How does a protein grip a surface where greasy side chains sit beside charged and polar ones? It has to cover the first kind without leaving the second stripped of water and short of partners. That is the problem a nanobody faces on this rhodanese domain-containing protein from Floricoccus. The structures and binding effects described here all come from prediction, with no laboratory measurement behind them.

The target: MIEQISTTDLENLINKDKDDSLIIVDVREPYEYEEGHIADSVNIPLNQLPLALESFEEDQNYYIICHLGQRSMHACNYLAANDIKTTNVIGGMEAWTGDIEIGNEY

The starting nanobody: EVQLVESGGGLVQPGGSLRLSCAASGGTPSRNTMGWFRQAPGKEREFVAAINLSDGDTAYADSVKGRFTISADNSKNTAYLQMNSLKPEDTAVYYCAKSRPKFKLDWGQGTLVTVSS

Structure prediction before any mutation:
Amino acid sequence: MIEQISTTDLENLINKDKDDSLIIVDVREPYEYEEGHIADSVNIPLNQLPLALESFEEDQNYYIICHLGQRSMHACNYLAANDIKTTNVIGGMEAWTGDIEIGNEY
Amino acid sequence: EVQLVESGGGLVQPGGSLRLSCAASGGTPSRNTMGWFRQAPGKEREFVAAINLSDGDTAYADSVKGRFTISADNSKNTAYLQMNSLKPEDTAVYYCAKSRPKFKLDWGQGTLVTVSS
């Protein structure tokens, strides 16, 4: 069973996260990420997840986002099949009203 | 910093086979997943196959299942992609990739595979 969170609740969690335990993973394509993404999120395009499994750590809380919530749910199911628990962000970047960064990794 | 060197690309007829190699050197020993991606002209880079060097687990794109086989030689830090039953749609530059910390990938320079009569 995949846990889900709204964009509003995610924004509240980000604002309260002081111990750096919350990591946002954006599974959109790089051009989508570069056009605007949640501050400090990591871009892992959906097709690269098979090479990223070892980078997921047990002490971190991972939130997976895409444009509308569909690709991110697919990512969550893939990760769960590999024993990695994550939370899907309902509504994706389409529903995001918080801070936006532009560009790649900076 | 990992260096990845691909080899084995070339021109082959439909139905033929090629074997790609990717030797990794340098970098940290804490990450063990290697894989292959490909990019055809005018298309986005797409995942082909991956192998975890520590336990041998593999993953494949649906488009190559049953035709391509990824394997590894841990003593040489090298991944191999056996490509059988090649189709014109497999024509692409094939890139080796290796996982590293913080969700990053290291990439090779690419090797061209052309499947054409």
């Amino acid at each position: 069973m995949i846990e889900q969170i709204s964009t509003t609740d995610l924004e509240n969690l980000i604002n309260k996260d002081k111990d750096d335990s919350l990591i946002i993973v954006d599974v959109r394509e790089p051009y989508e990420y570069e056009e605007g993404h949640i501050a400090d999120s990591v871009n892992i395009p959906l097709n690269q997840l098979p090479l990223a499994l070892e980078s997921f750590e047990e002490d971190q809380n991972y939130y997976i986002i895409c444009h509308l919530g569909q690709r991110s749910m697919h990512a969550c199911n893939y990760l769960a099949a590999n024993d990695i628990k994550t939370t899907n962000v309902i509504g994706g970047m389409e529903a995001w009203t918080g801070d936006i960064e532009i560009g790649n990794e900076y | 910093e990992v260096q990845l060197v691909e080899s084995g690309g070339g021109l082959v007829q439909p139905g033929g086979s090629l074997r790609l190699s990717c030797a990794a050197s340098g970098g940290t020993p804490s990450r063990n997943t290697m894989g292959w991606f490909r990019q055809a002209p005018g298309k986005e880079r797409e995942f082909v196959a991956a192998i975890n060097l520590s336990d041998g687990d593999t993953a494949y794109a649906d488009s190559v299942k049953g035709r391509f086989t990824i394997s590894a030689d841990n003593s040489k830090n090298t991944a191999y992609l056996q490509m059988n039953s090649l189709k014109p749609e497999d024509t692409a530059v094939y890139y080796c990739a290796k996982s590293r910390p913080k969700f990053k990938l290291d990439w090779g320079q690419g090797t061209l595979v052309t499947v054409s009569s």

Residues are numbered sequentially along each chain, not by an antibody scheme. Every swap is in the binder, and each mutant is built on and compared with the working design, the best so far.

## Position 31

What does R31L do in CDR1? The modelled interaction gets much stronger, and this mutant becomes the working design. Arginine might seem the natural neighbour for the target's Glu54, but it only rests against that residue, with no salt bridge. Leucine does the same, so the contacts leave the gain unexplained. Perhaps a shorter, less flexible side chain costs less to hold in place.

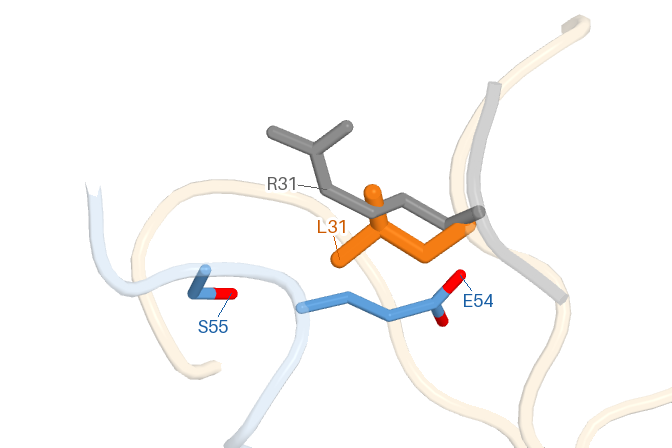
R31L beside target Glu54 and Ser55, with the old side chain gray, the new one orange and the target's residues blue. These views use one predicted model apiece and draw its polar contacts as dashes; only those that persist from model to model count as bonds in the text.

## Position 33

And T33F, further along CDR1? It ranks far worse, with no reliable binding pose. Threonine lies against target Leu51 and hydrogen-bonds to Glu54 through both backbone and side chain. A phenyl ring has no hydroxyl to offer and is probably too bulky here.

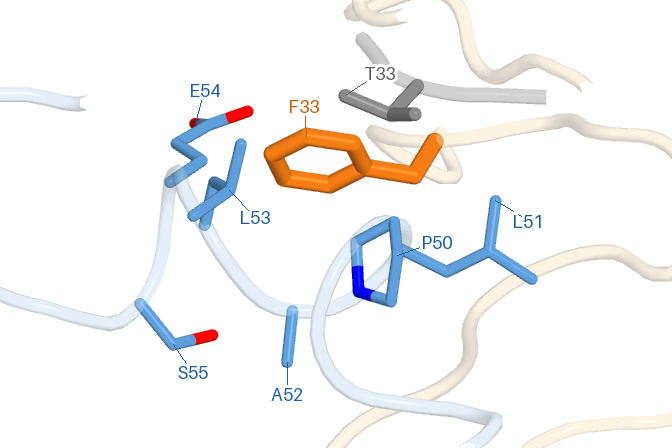
T33F near target Leu51 and Glu54.

## Positions 99 and 105

What if CDR3 takes S99N and L105N together? The pair is predicted to weaken binding sharply, and the model cannot place the binder with confidence. Ser99 had hydrogen-bonded to target Glu54, while Leu105 covered target Gln48 and Leu51. A polar amide seems a poor cover for leucine, but this mutant cannot separate the two swaps.

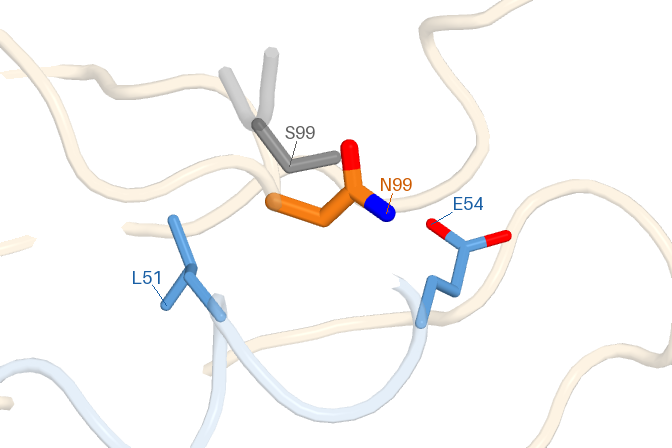
S99N, overlaid on the earlier design's pose, near target Leu51 and Glu54.

## Positions 102 and 104

How do K102I and K104R fare in CDR3? They come out ahead in the prediction, and both are carried forward. Lys102 only grazed target Ser55, and Lys104 had no steady partner in the working design. Now Ile102 leans on target Tyr106 and makes a backbone hydrogen bond to it. Arg104 also lies against Tyr106, hydrogen-bonding to it and to the backbone of target Asn104. Arginine's flat, donor-rich tip suits that double role, though either swap could account for the gain.

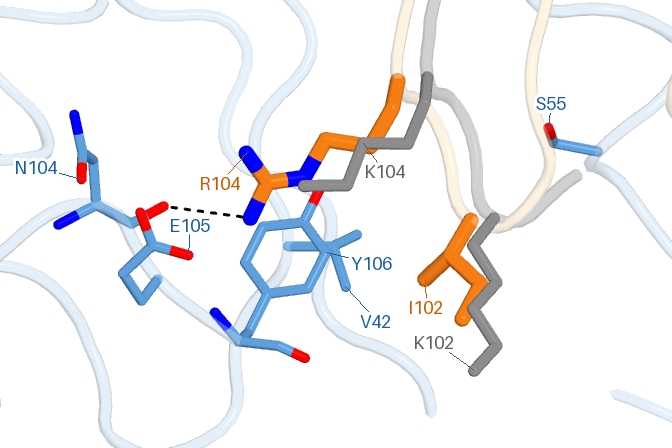
K104R and K102I near target Asn104, Glu105 and Tyr106.

## Positions 29 and 55

Do P29S in CDR1 and D55S in CDR2 matter? The prediction is about level, so neither is kept. Neither position holds the target steadily, before or after. Contacts shift elsewhere, including a lost hydrogen bond from binder Asn32 to target Glu54, with little net effect.

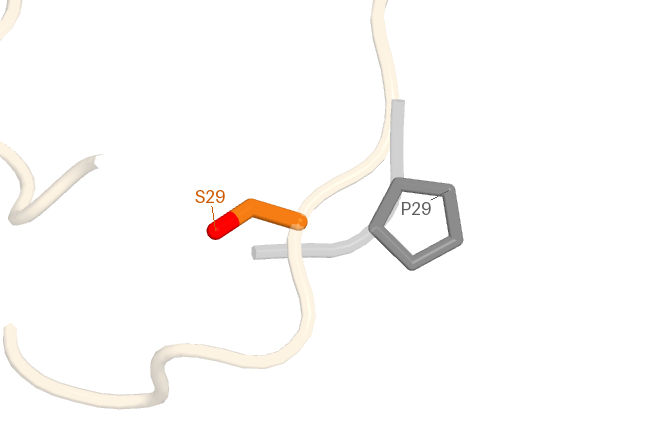
P29S, with no target residue close enough to draw.

## Position 100

What about R100Y in CDR3? It is predicted to destabilize the complex severely, leaving no dependable pose. Arg100 merely brushes target Ser55, so lost contacts do not explain this. The arginine may support the loop's shape, or its charge may suit this acidic target.

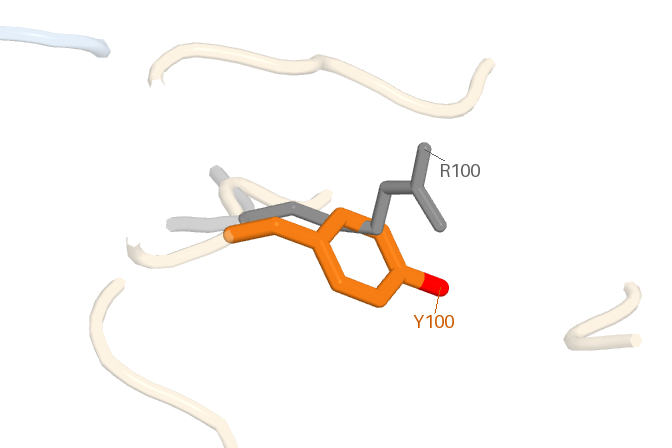
R100Y, with no target residue within drawing range.

## Positions 29 and 32

What happens when P29S is paired with N32H in CDR1? The mutant ranks about the same, and the working design stands. Position 29 again has no steady contact. His32 reproduces both of asparagine's hydrogen bonds to target Glu54, one through the backbone, plausibly because both side chains carry a nitrogen donor.

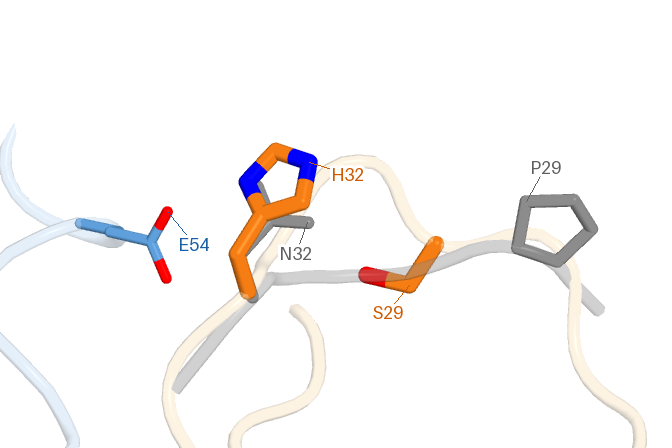
N32H and P29S, with target Glu54.

## Positions 30, 102 and 104

Suppose we combine S30T in CDR1 with I102K and R104G in CDR3? The modelled interaction gets weaker. Position 30 has no steady partner either way. Lys102 lets go of target Tyr106, and Gly104 keeps none of arginine's contacts with target Asn104 and Tyr106. Losing hold of that loop is the likely cost.

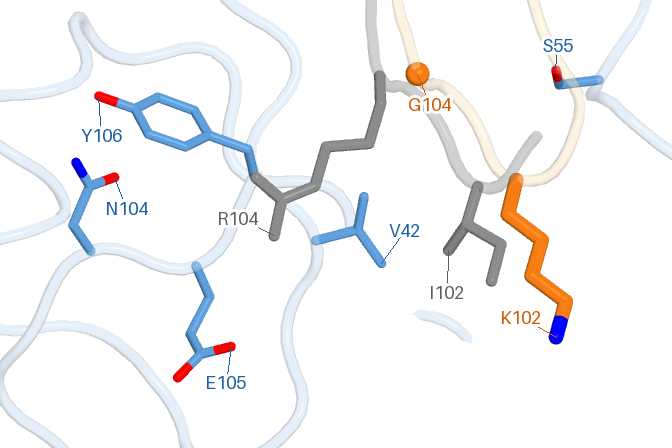
I102K and R104G near target Asn104, Glu105 and Tyr106.

## Positions 97 and 103

Where do A97S and F103L leave CDR3? Far behind in the prediction, without a trustworthy pose. Ala97 scarcely reached target Leu51, but Phe103 sat among target Val25, Val42, Ile44, Ser55, Phe56 and Tyr62. Leucine probably fills this largely hydrophobic pocket less well than a ring, although A97S may contribute.

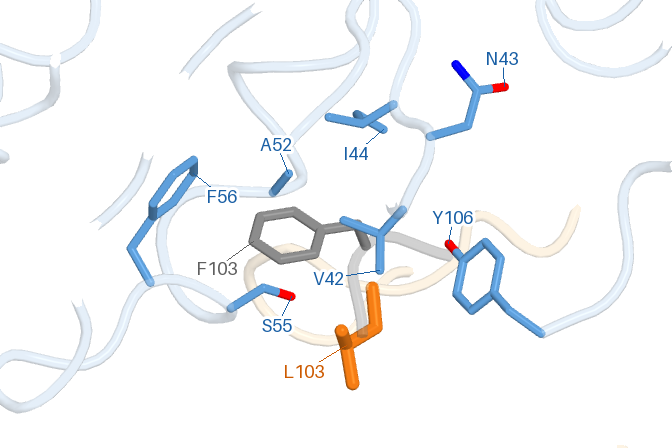
F103L, overlaid on the earlier design's pose, among target Val42, Ile44, Ser55 and Phe56.

## Position 99

What does S99N do alone? Predicted binding is essentially unchanged, and serine stays. Asparagine preserves the hydrogen bond to target Glu54 and adds one to the backbone of Leu51, while binder Phe103 loses some contacts. This points to L105N as the trouble in the earlier pair, though the working design has changed since.

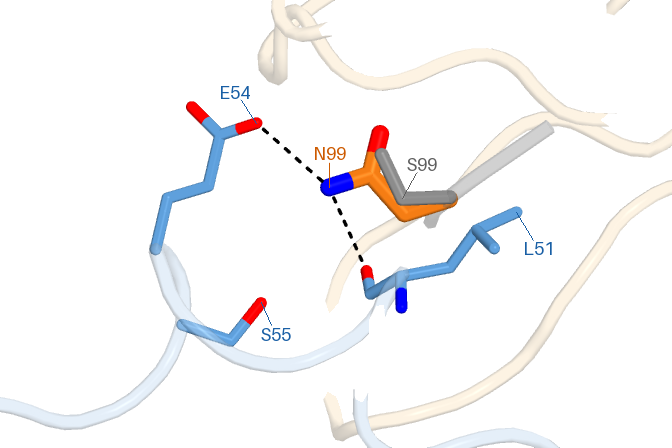
S99N beside target Leu51, Glu54 and Ser55.

## Positions 53, 55 and 102

What comes of L53R and D55S in CDR2, with I102K in CDR3? The trio is predicted to strengthen binding and becomes the working design. Neither CDR2 position engages the target, before or after. Lys102 gives up isoleucine's packing on target Tyr106 but keeps the backbone hydrogen bond. Direct contacts offer little explanation. All three swaps make the binder more positive, which may help against an acidic target.

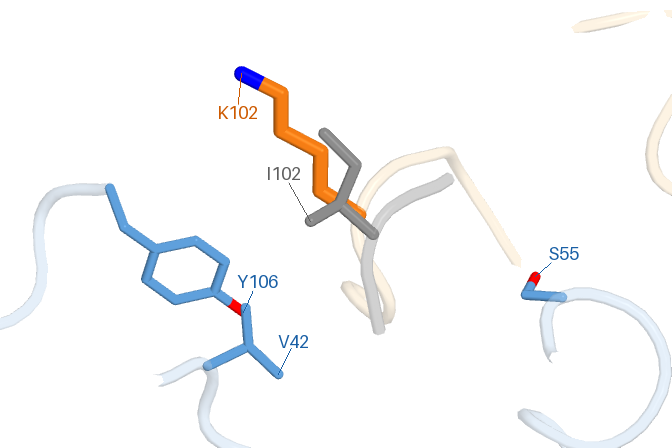
I102K near target Val42, Ser55 and Tyr106.

## Positions 32 and 103

How does N32G in CDR1 combine with F103L in CDR3? The mutant ranks much worse, and its pose is uncertain. Glycine removes the side chain that hydrogen-bonded to target Glu54, while leucine replaces the ring seated against target Val42, Ile44, Ser55 and Phe56. Either loss could be responsible.

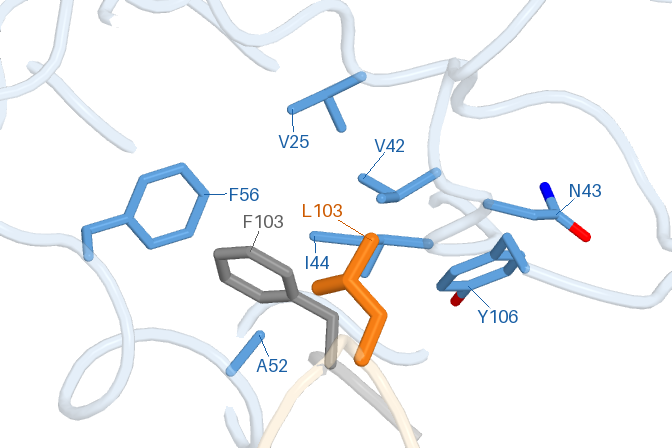
F103L, overlaid on the earlier design's pose, near target Val42, Ile44 and Phe56.

## Position 104

What does R104N do in CDR3? It is predicted to weaken binding. The new asparagine hardly reaches target Tyr106, and arginine's hydrogen bonds to that residue and to the target's Asn104 backbone are gone. Polarity alone seems insufficient. Reach, charge or both appear to matter, which also fits the glycine mutant.

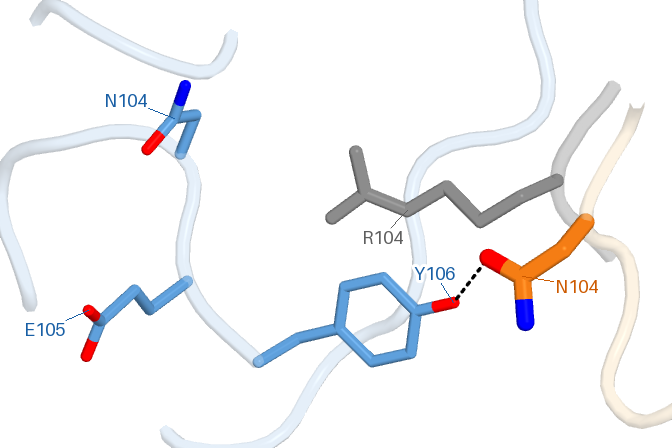
R104N near target Asn104, Glu105 and Tyr106.

## Positions 30, 97 and 99

Now what of S30W in CDR1, with A97L and S99G in CDR3? The modelled interaction gets far weaker, and no convincing pose emerges. Ser30 and Ala97 only skimmed target Glu54 and Leu51, respectively, and their larger replacements may crowd the interface. Glycine also discards Ser99's hydrogen bond to Glu54. We cannot divide the effect among them.

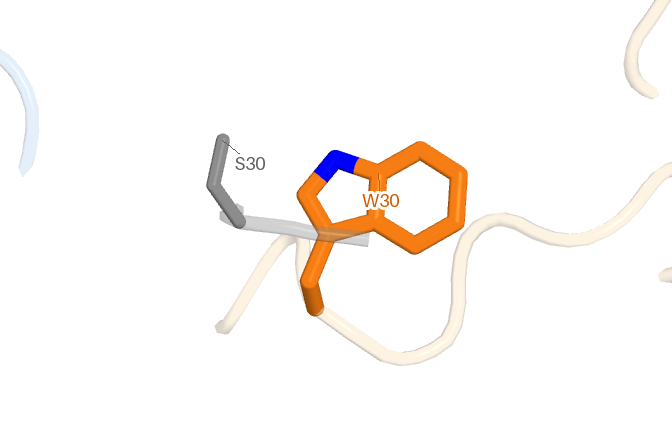
S30W, overlaid on the earlier design's pose, with no target residue near enough to show.

## Position 99 again

What if S99K puts a positive charge near target Glu54? It comes out far behind in the prediction, with no settled pose. A salt bridge looks possible on paper, but lysine is probably too long for a spot where serine and asparagine can hydrogen-bond to the glutamate.

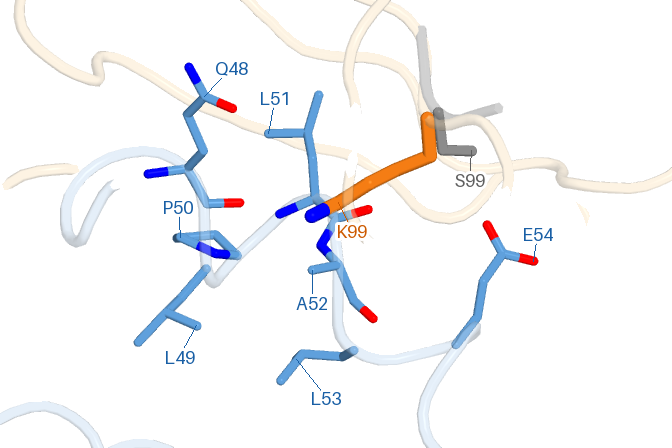
S99K, overlaid on the earlier design's pose, near target Leu51, Ala52 and Glu54.

## Positions 30 and 97

And S30A in CDR1 with A97V in CDR3? The pair is predicted to destabilize the complex. Position 30 loses its faint touch on target Glu54, while Val97 gains real contact with target Leu51. However, the hydrogen bonds from binder Ser99 to Glu54 and from the Lys102 backbone to target Tyr106 disappear. The extra bulk may nudge CDR3 out of position.

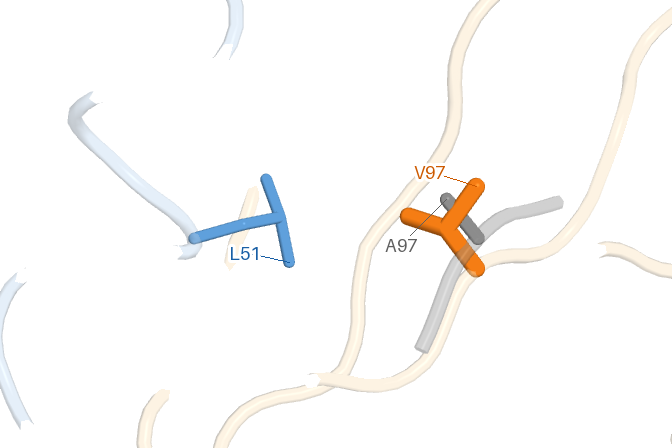
A97V beside target Leu51.

## Isoleucine at position 99

How does S99I compare? It ranks far worse. Isoleucine settles against target Leu51 and Ala52 but cannot replace serine's hydrogen bond to Glu54, and binder Asn32 loses a bond to that glutamate too. Added hydrophobic contact apparently does not pay for depriving a carboxylate of partners.

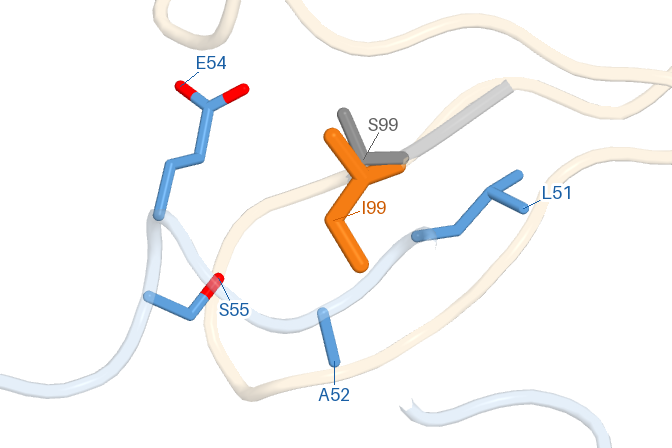
S99I near target Leu51, Ala52 and Glu54.

## Positions 31, 52 and 103

What follows from L31I, N52K and F103H, one swap in each CDR? They are predicted to weaken binding greatly, and the pose becomes unreliable. Leu31 had rested on target Glu54, which Asn52 just grazed. Histidine offers a smaller, more polar ring for Phe103's pocket around target Val42, Ile44 and Phe56. That mismatch is plausible, but the other swaps may share the blame.

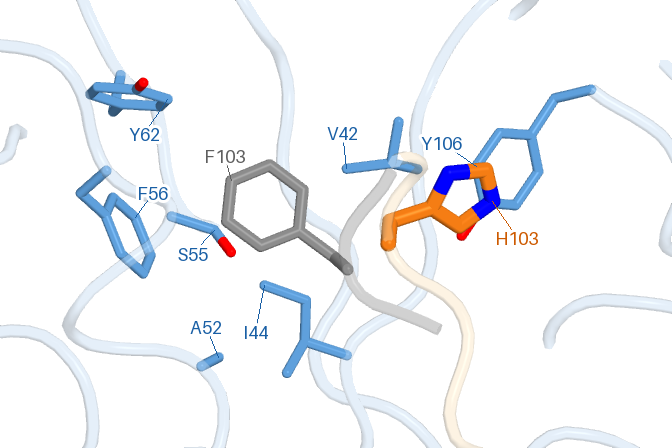
F103H, overlaid on the earlier design's pose, among target Val42, Ile44 and Phe56.

## What this target wants

The best design carries R31L, L53R, D55S and K104R, with position 102 back at lysine. It ranks far better than the start, and its interface is predicted with confidence.

Its sequence: EVQLVESGGGLVQPGGSLRLSCAASGGTPSLNTMGWFRQAPGKEREFVAAINRSSGDTAYADSVKGRFTISADNSKNTAYLQMNSLKPEDTAVYYCAKSRPKFRLDWGQGTLVTVSS

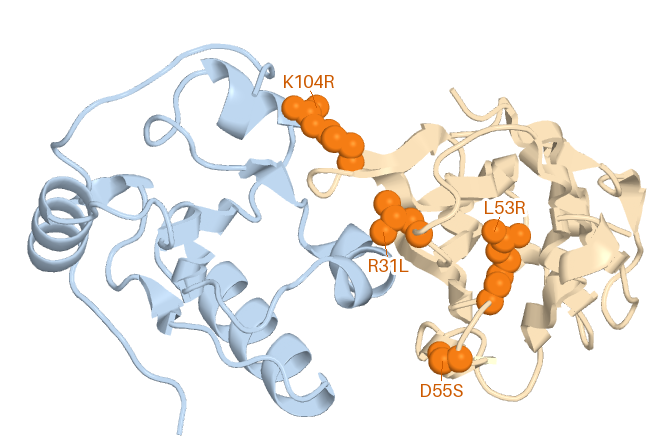
The final complex, with the target pale blue, the binder pale orange and the side chains that differ from the start as orange spheres.

Around target Glu54, the predictions favor compact hydrogen-bond donors on the binder: Thr33, asparagine or histidine at 32, and serine or asparagine at 99. Leucine at 31 completes that patch. For target Leu51 they favor a hydrophobic cover, supplied by Leu105, Ala50 and the framework's Phe37 and Phe47, while the backbone of binder Arg45 bonds to target Asn47.

The pocket around target Val42, Ile44 and Phe56 appears to want Phe103, although that residue is never swapped alone. The target loop from Asn104 to Tyr106 is best served in the models by Arg104 and a backbone hydrogen bond from position 102. Keeping Arg100 is also favored, and added positive charge away from the contacts may help.

The predictions argue against a bulky ring at 33, a long or greasy side chain at 99, and a short one at 104. More tentatively, they disfavor enlarging Ala97 or making Leu105 polar.